# Shaping a nanobody against an ArpU family regulator

The surface this nanobody covers on its target, an ArpU family transcriptional regulator, is mostly helical, with a stretch of loop alongside. Acidic and basic side chains lie there among hydrophobic ones.

Target sequence: MTAEQLSFMDPVDARAVRKIVIKELKDYRALKVQMENKRECESAGMSLFPSLRDSHNINELKVKQMERALQNSLDDLERLIIEKKYLTASTVKDISIYIDLGIKKNTYYELKKRAIYRLATALGII

Starting nanobody: QVQLVETGGGLVQPGGSLRLSCTASGFTFGGDITTWYRQAPGKQRELVAVISTLTNFINYTDSVRGRFTISRDNTKNMVYLQMNSLKPEDTAVYYCNVVSPSSWGQGTQVTVSS

A model of the two together, with the target as the first chain:
Amino acid sequence: MTAEQLSFMDPVDARAVRKIVIKELKDYRALKVQMENKRECESAGMSLFPSLRDSHNINELKVKQMERALQNSLDDLERLIIEKKYLTASTVKDISIYIDLGIKKNTYYELKKRAIYRLATALGII
Amino acid sequence: QVQLVETGGGLVQPGGSLRLSCTASGFTFGGDITTWYRQAPGKQRELVAVISTLTNFINYTDSVRGRFTISRDNTKNMVYLQMNSLKPEDTAVYYCNVVSPSSWGQGTQVTVSS
């Protein structure tokens, strides 16, 4: 990263970036289920549950963009950390993940932070 | 309660093949991340292969890439590790692991010896 590139980086609230990316990752889990249910209902010509919002086109784009970011913007270990922490159905503690991976605590958190920032960049959040 | 069982280990000559299986009770592989690890005597546990149905992602550590293949059979609710072109350095206890909740099997011994 050049000095010019560093001068273009805005001072961004790291907590805000983390909160937004984590929310989008958790929403992605639910949106994948929503898309599958929608395909099933369209195939059957039915509507099974009421909808308070009509935003399925936006949700489909969000899923596709998140998948592209996860597949293409992260190193392998970064992707594995994000998947284990945020994309499983159950809450998983950070310590369980880095112990299972055999990496040190500080390294785990550095990789997780870097992965979150790479996702934020890929999604245009920053 | 999730329980995992690894099978398929054994003694094999260099250049040989084995297929490891991970079977589960109380768990369905189709919604999680399954990782194969191995641990040789006196060494730290190392990741070998991962399969994620969450993002359709498969990956391997460099030392096994091209020789090992991880796969899943939904009809049998099993995850496999096909190990080809085995080398003495592949000798280890092999474990499968899932994340939600973190669960491990007891392992299956693989020994590659001339």

All structures and outcomes here come from computation, and none has been tested experimentally. Numbering is sequential along each chain, not an antibody scheme. Residues belong to the binder unless labelled as the target's. Each variant is made from the working design, the best so far, and compared with it.

## 1. D32T and S102D

D32 in CDR1 grazes target T88, and S102 in CDR3 hydrogen-bonds to target D100. The predicted call on this pair is reduced binding. The model finds no convincing pose, possibly because D102 sets one carboxylate against another.

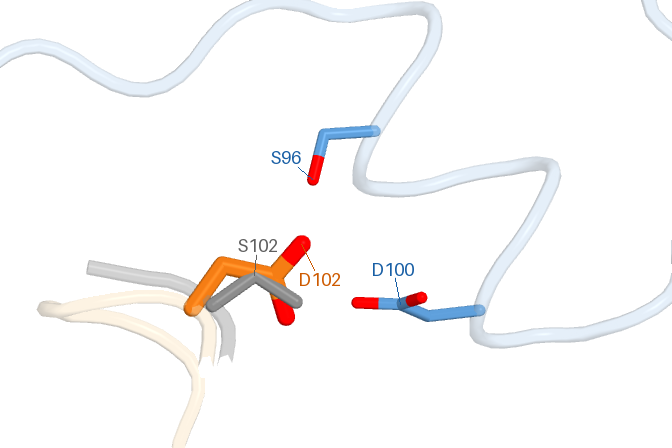
S102D overlaid on the earlier pose near target S96 and D100, with the old side chain gray, the new one orange and target residues blue. Each close-up shows one of several predicted models, with close polar atoms joined by dashes; the description keeps to bonds found in a majority of the models.

## 2. T35Q and L54Y

T35 in CDR1 brushes target K84, while L54 in CDR2 packs against target L87 and makes a backbone hydrogen bond to target K32. Where these edits are made, predicted affinity slips. The binding mode becomes uncertain, and either larger side chain could be crowding the interface.

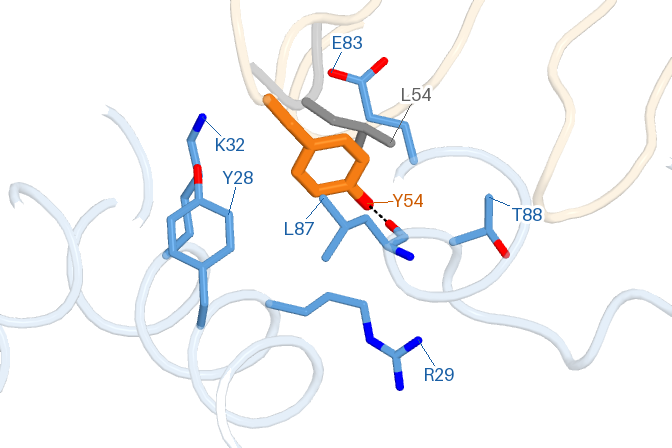
L54Y with target Y28, R29, K32, E83, L87 and T88.

## 3. I33K, F57D and V99E

I33 in CDR1 rests on target E83 and K84, F57 in CDR2 on target R79, and V99 in CDR3 on target K84, T88 and V92. This set is predicted to underperform the working design, and no reliable pose emerges. The new charges look complementary on paper, but probably cannot replace the hydrophobic packing.

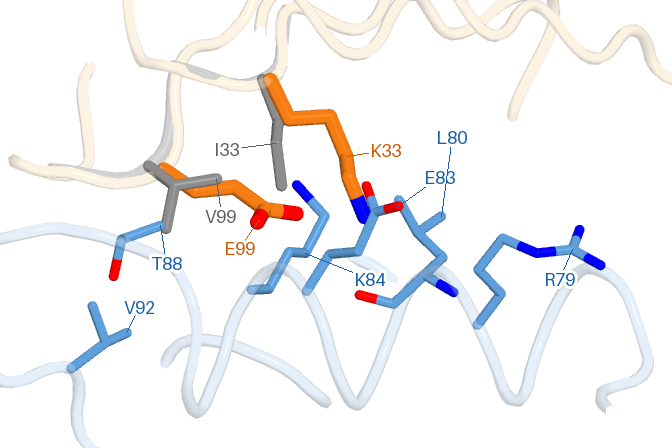
I33K and V99E overlaid on the earlier pose near target R79, L80, E83, K84, T88 and V92.

## 4. D32Y and L54R

D32 lies lightly against target T88, and L54 contacts target K32 and L87. Predicted affinity following these edits turns out lower, with no trustworthy placement. Arginine may be unwelcome beside the target's lysine, though the bulky tyrosine could also be responsible.

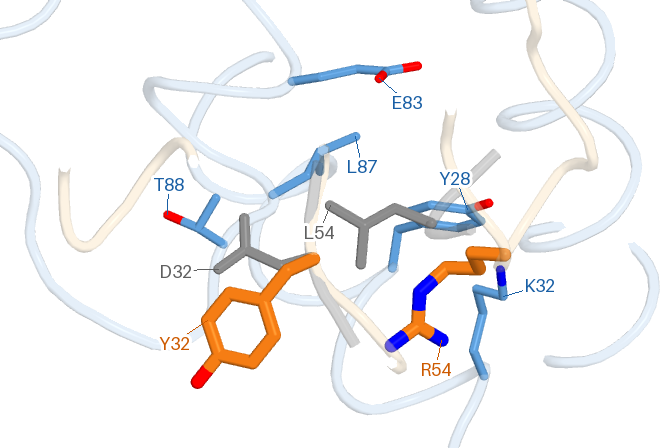
L54R and D32Y overlaid on the earlier pose near target Y28, K32, E83, L87 and T88.

## 5. F57W and S100G

F57 packs against target R79, and S100 in CDR3 skims target T88, A89, S90 and V92. These substitutions greatly enhance predicted affinity, and both are carried forward.

W57 spreads across target R79, L80 and E83, while G100 only grazes target V92. L54 picks up packing on target R29 and T55 on target Y28, though I33 loses target E83. The broader indole plausibly covers the leucine and the aliphatic stems of its charged neighbours, but the glycine may contribute too.

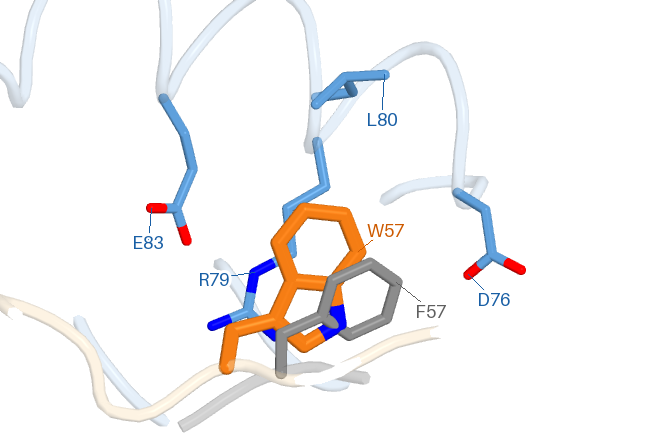
F57W with target D76, R79, L80 and E83.

## 6. I33Y, S52K and L54F

I33 sits on target K84, S52 in CDR2 hydrogen-bonds to target E83, and L54 lies against target R29, K32 and L87. Compared with the working design, this variant shows a large loss of predicted affinity. It has no dependable pose, and since every edit adds bulk, crowding is a reasonable guess.

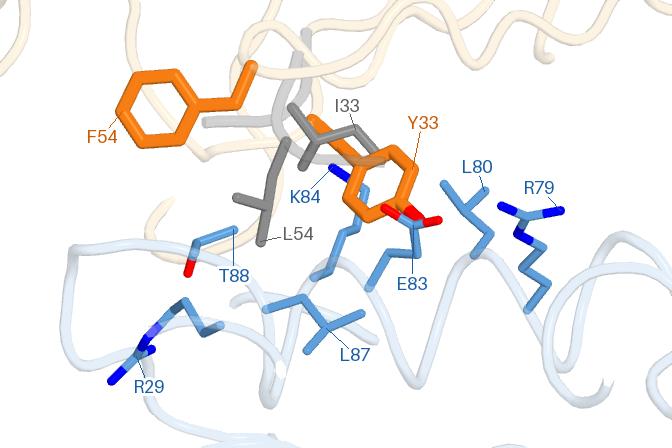
I33Y and L54F overlaid on the earlier pose near target R29, R79, L80, E83, K84, L87 and T88.

## 7. G30R and V99G

G30 in CDR1 has no lasting target contact, whereas V99 packs against target K84, T88 and V92. Here the prediction is enhanced binding, so both edits join the working design.

R30 just reaches target A89, and G99 gives up the valine's contacts. D32 now packs on target T88 and hydrogen-bonds to the backbone of target A89. L54 gains a backbone hydrogen bond to target Y28, while framework Y37 loses its bond to the backbone of target D100. The edited residues' own contacts do not explain the gain; perhaps the loops settle differently.

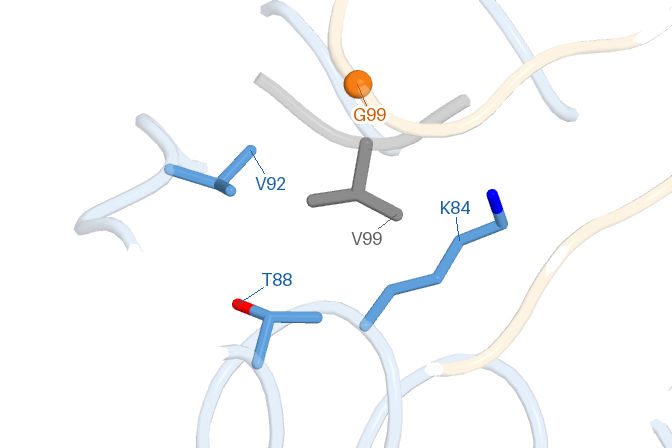
V99G with target K84, T88 and V92.

## 8. L54Q, N59K and G99F

L54 packs and makes backbone hydrogen bonds with target Y28 and K32. N59 in CDR2 hydrogen-bonds to target D76, and G99 holds no steady contact. With these edits, predicted affinity drops steeply and the pose is unresolved. Polarity at 54, length at 59 or bulk at 99 could each be the cause.

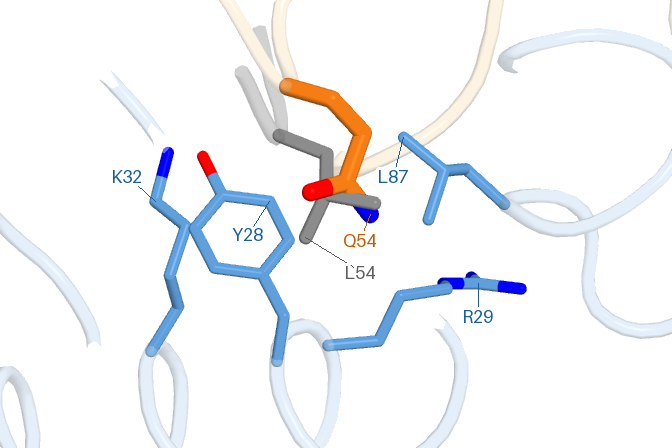
L54Q with target Y28, R29, K32 and L87.

## 9. L54E and N59K

Again L54 starts against target Y28 and K32, and N59 is bonded to target D76. The pair is predicted to fall far short of the working design, without a credible pose. Both edits offer possible salt bridges, but leucine's packing and asparagine's shorter reach may matter more.

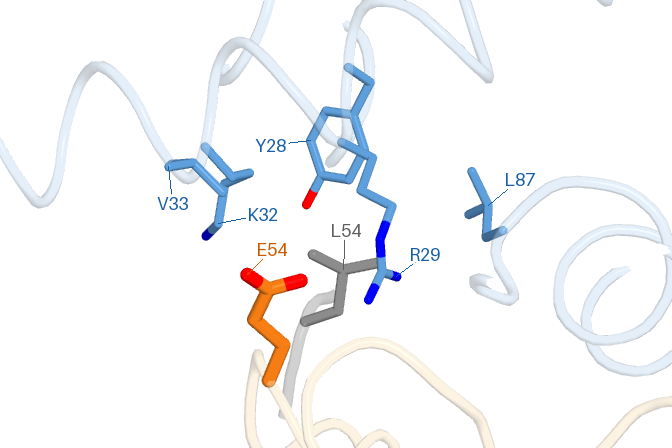
L54E overlaid on the earlier pose near target Y28, R29, K32, V33 and L87.

## 10. D32Y and T55P

D32 contacts target T88 and the backbone of target A89. T55 in CDR2 packs on target Y28, L70 and E83 and hydrogen-bonds to target R79 and E83, with its backbone also engaging that arginine. Computed affinity after these edits is much lower, and the binder cannot be placed with confidence. Proline lacks both a hydroxyl and a backbone NH, so it probably disrupts this network, although D32Y remains a suspect too.

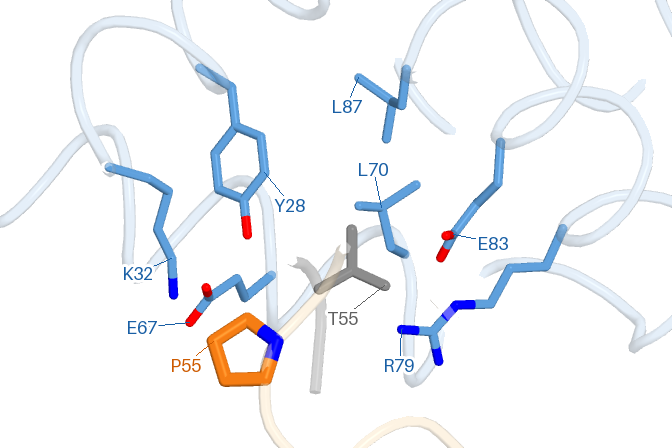
T55P overlaid on the earlier pose near target Y28, K32, E67, L70, R79, E83 and L87.

## 11. I33F, T35S and S52L

I33 packs against target L80, E83 and K84, T35 brushes target L80 and K84, and S52 bonds to target E83. These substitutions sharply reduce predicted affinity, leaving no clear binding mode. Leucine cannot supply the serine's hydrogen bond, and phenylalanine may be too large for its site.

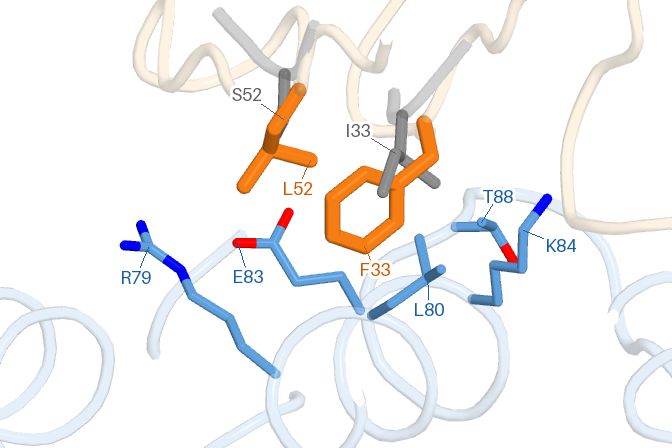
I33F and S52L overlaid on the earlier pose near target R79, L80, E83, K84 and T88.

## 12. G31N, D32N and T53D

Neither G31 in CDR1 nor T53 in CDR2 touches the target consistently, while D32 engages target T88 and A89. Against the working design, this variant shows a gain in predicted affinity, and all three edits are kept.

N31 hydrogen-bonds to target E36 and, through its backbone, to target R29. N32 also bonds to target R29, and R30 forms a salt bridge with target E36. D53 makes no steady contact. Backbone bonds from L54 to target Y28 and from T55 to target R79 disappear. The new polar network in CDR1 likely outweighs those losses, though no single edit can be credited.

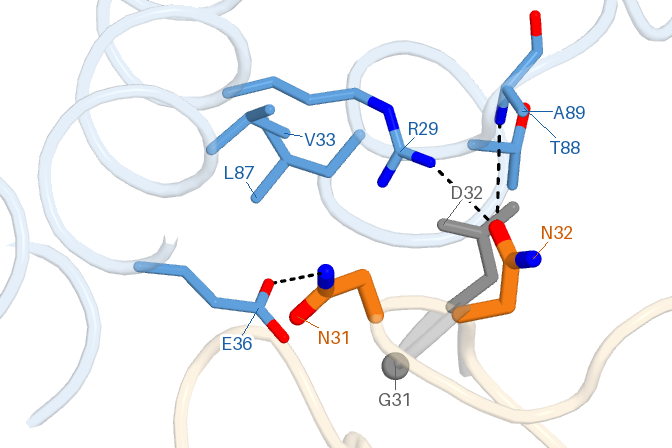
D32N and G31N with target R29, V33, E36, L87, T88 and A89.

## 13. N32D, I33R and T55V

N32 bonds to target R29, and I33 rests on target K84. T55 packs on target Y28 and E83 and bonds to target R79 and E83. The predicted call is much weaker binding, with no settled pose. Valine keeps threonine's shape but lacks its hydroxyl, and R33 may be repelled by the target's lysine.

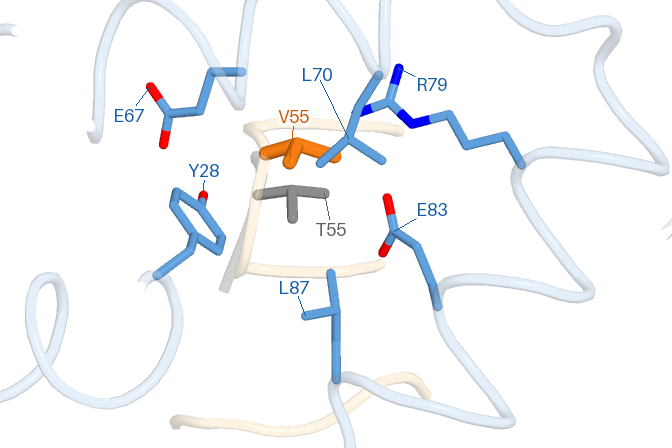
T55V overlaid on the earlier pose near target Y28, E67, L70, R79, E83 and L87.

## 14. T35A and S52T

T35 grazes target L80 and K84, and S52 hydrogen-bonds to target E83. Where both are changed, predicted affinity plunges.

A35 loses steady contact, and T52 packs against target E83 instead of bonding to it. I33 gains target T88, but R30 and N31 release target E36, and L54 loses its backbone bond to target K32. The added methyl at 52 may misalign the hydroxyl and shift the loops.

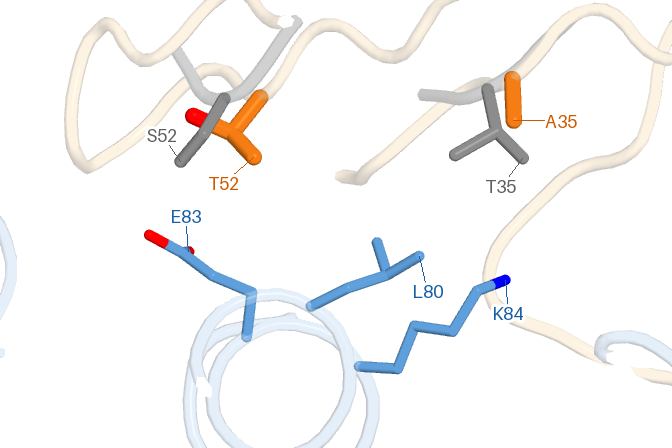
S52T and T35A with target L80, E83 and K84.

## 15. R30I, W57D and P101R

R30 pairs with target E36, W57 covers target R79, L80 and E83, and P101 in CDR3 has no stable contact. This set is predicted to underperform the working design by a wide margin, and no firm pose is found. Removing a salt bridge and an aromatic surface together is the likely cost.

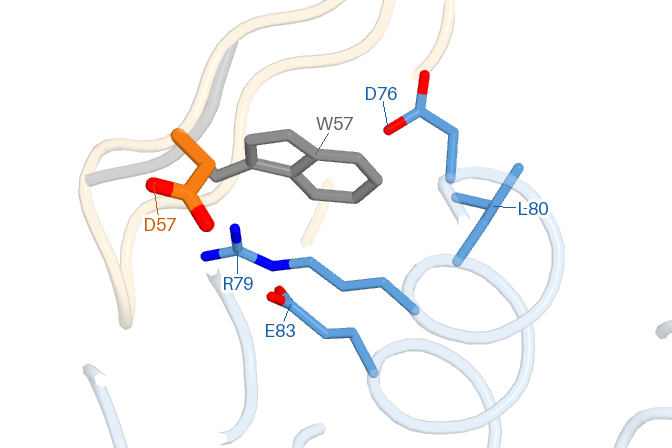
W57D overlaid on the earlier pose near target D76, R79, L80 and E83.

## 16. T35V and S52T

As before, T35 skims target L80 and K84, and S52 bonds to target E83. Predicted affinity following this pair turns out lower.

V35 brushes target K84, and T52 again trades the hydrogen bond for packing. N31 swaps target E36 for a backbone-to-backbone bond with target A89, and I33 gains target T88. L54 loses its bond to target K32, and T55 its bond to target R79. The setback is milder than in variant 14, which differs only at 35, suggesting that valine fills that space better than alanine.

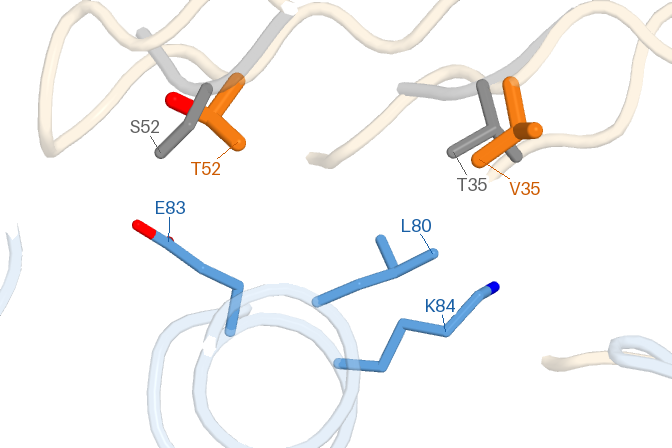
S52T and T35V with target L80, E83 and K84.

## 17. R30N and P101Y

R30 holds the salt bridge to target E36, while P101 has no persistent contact. These substitutions markedly reduce predicted affinity.

Neither new residue engages the target steadily. N31 loses target E36, V50 in CDR2 loses target L80, and L54 leaves target Y28 while gaining target T88. Asparagine is probably too short and neutral to stand in for arginine, though losing proline may also loosen CDR3.

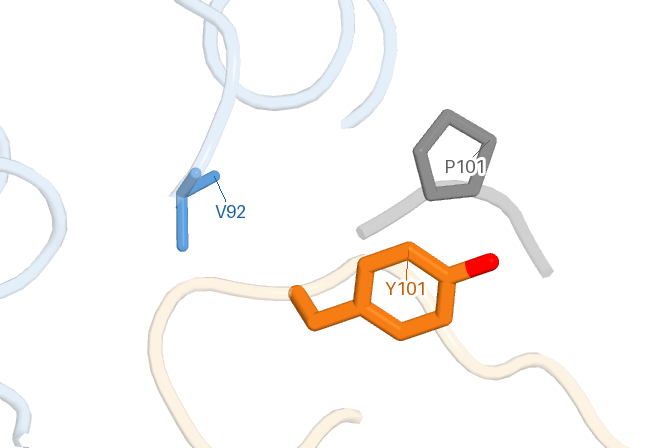
P101Y near target V92, with the old binder laid onto the new pose.

## What the target wants

The best design is variant 12, carrying G30R, G31N, D32N, T53D, F57W, V99G and S100G. Its modelled interface is confident, and it is predicted to bind far better than the starting nanobody.

Final sequence: QVQLVETGGGLVQPGGSLRLSCTASGFTFRNNITTWYRQAPGKQRELVAVISDLTNWINYTDSVRGRFTISRDNTKNMVYLQMNSLKPEDTAVYYCNVGGPSSWGQGTQVTVSS

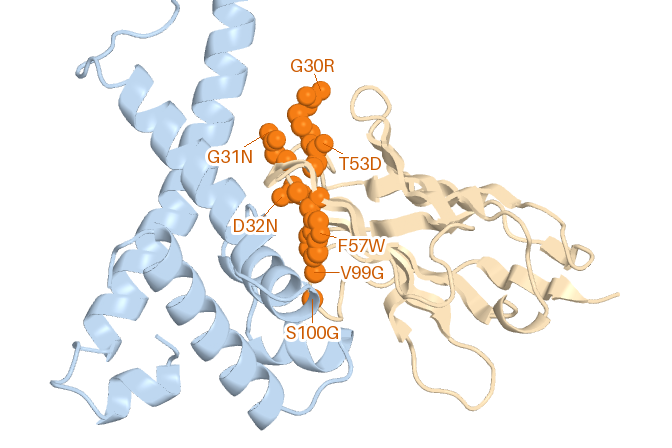
The whole final complex, with the target pale blue, the binder pale orange and side chains that differ from the start as orange spheres.

The predictions favor an interface centred on CDR2: a broad aromatic at 57 over target R79, L80 and E83, serine at 52 and threonine at 55 bonding to target E83, and asparagine at 59 meeting target D76. Aliphatic side chains supply packing, with L54 against target Y28, R29, K32 and L87, V50 on target L80, and I33 on target K84.

In CDR1 they favor arginine at 30 and amides at 31 and 32, facing target E36 and R29. Glycines serve at 99 and 100 in CDR3, while framework Y37 and W104 contact target D100.

They argue against charged or aromatic replacements at 33 and 54, anything larger than serine at 52, losing the hydroxyl at 55, an acid at 57 and lysine at 59. Because edits always came in groups, these preferences are inferences from combinations.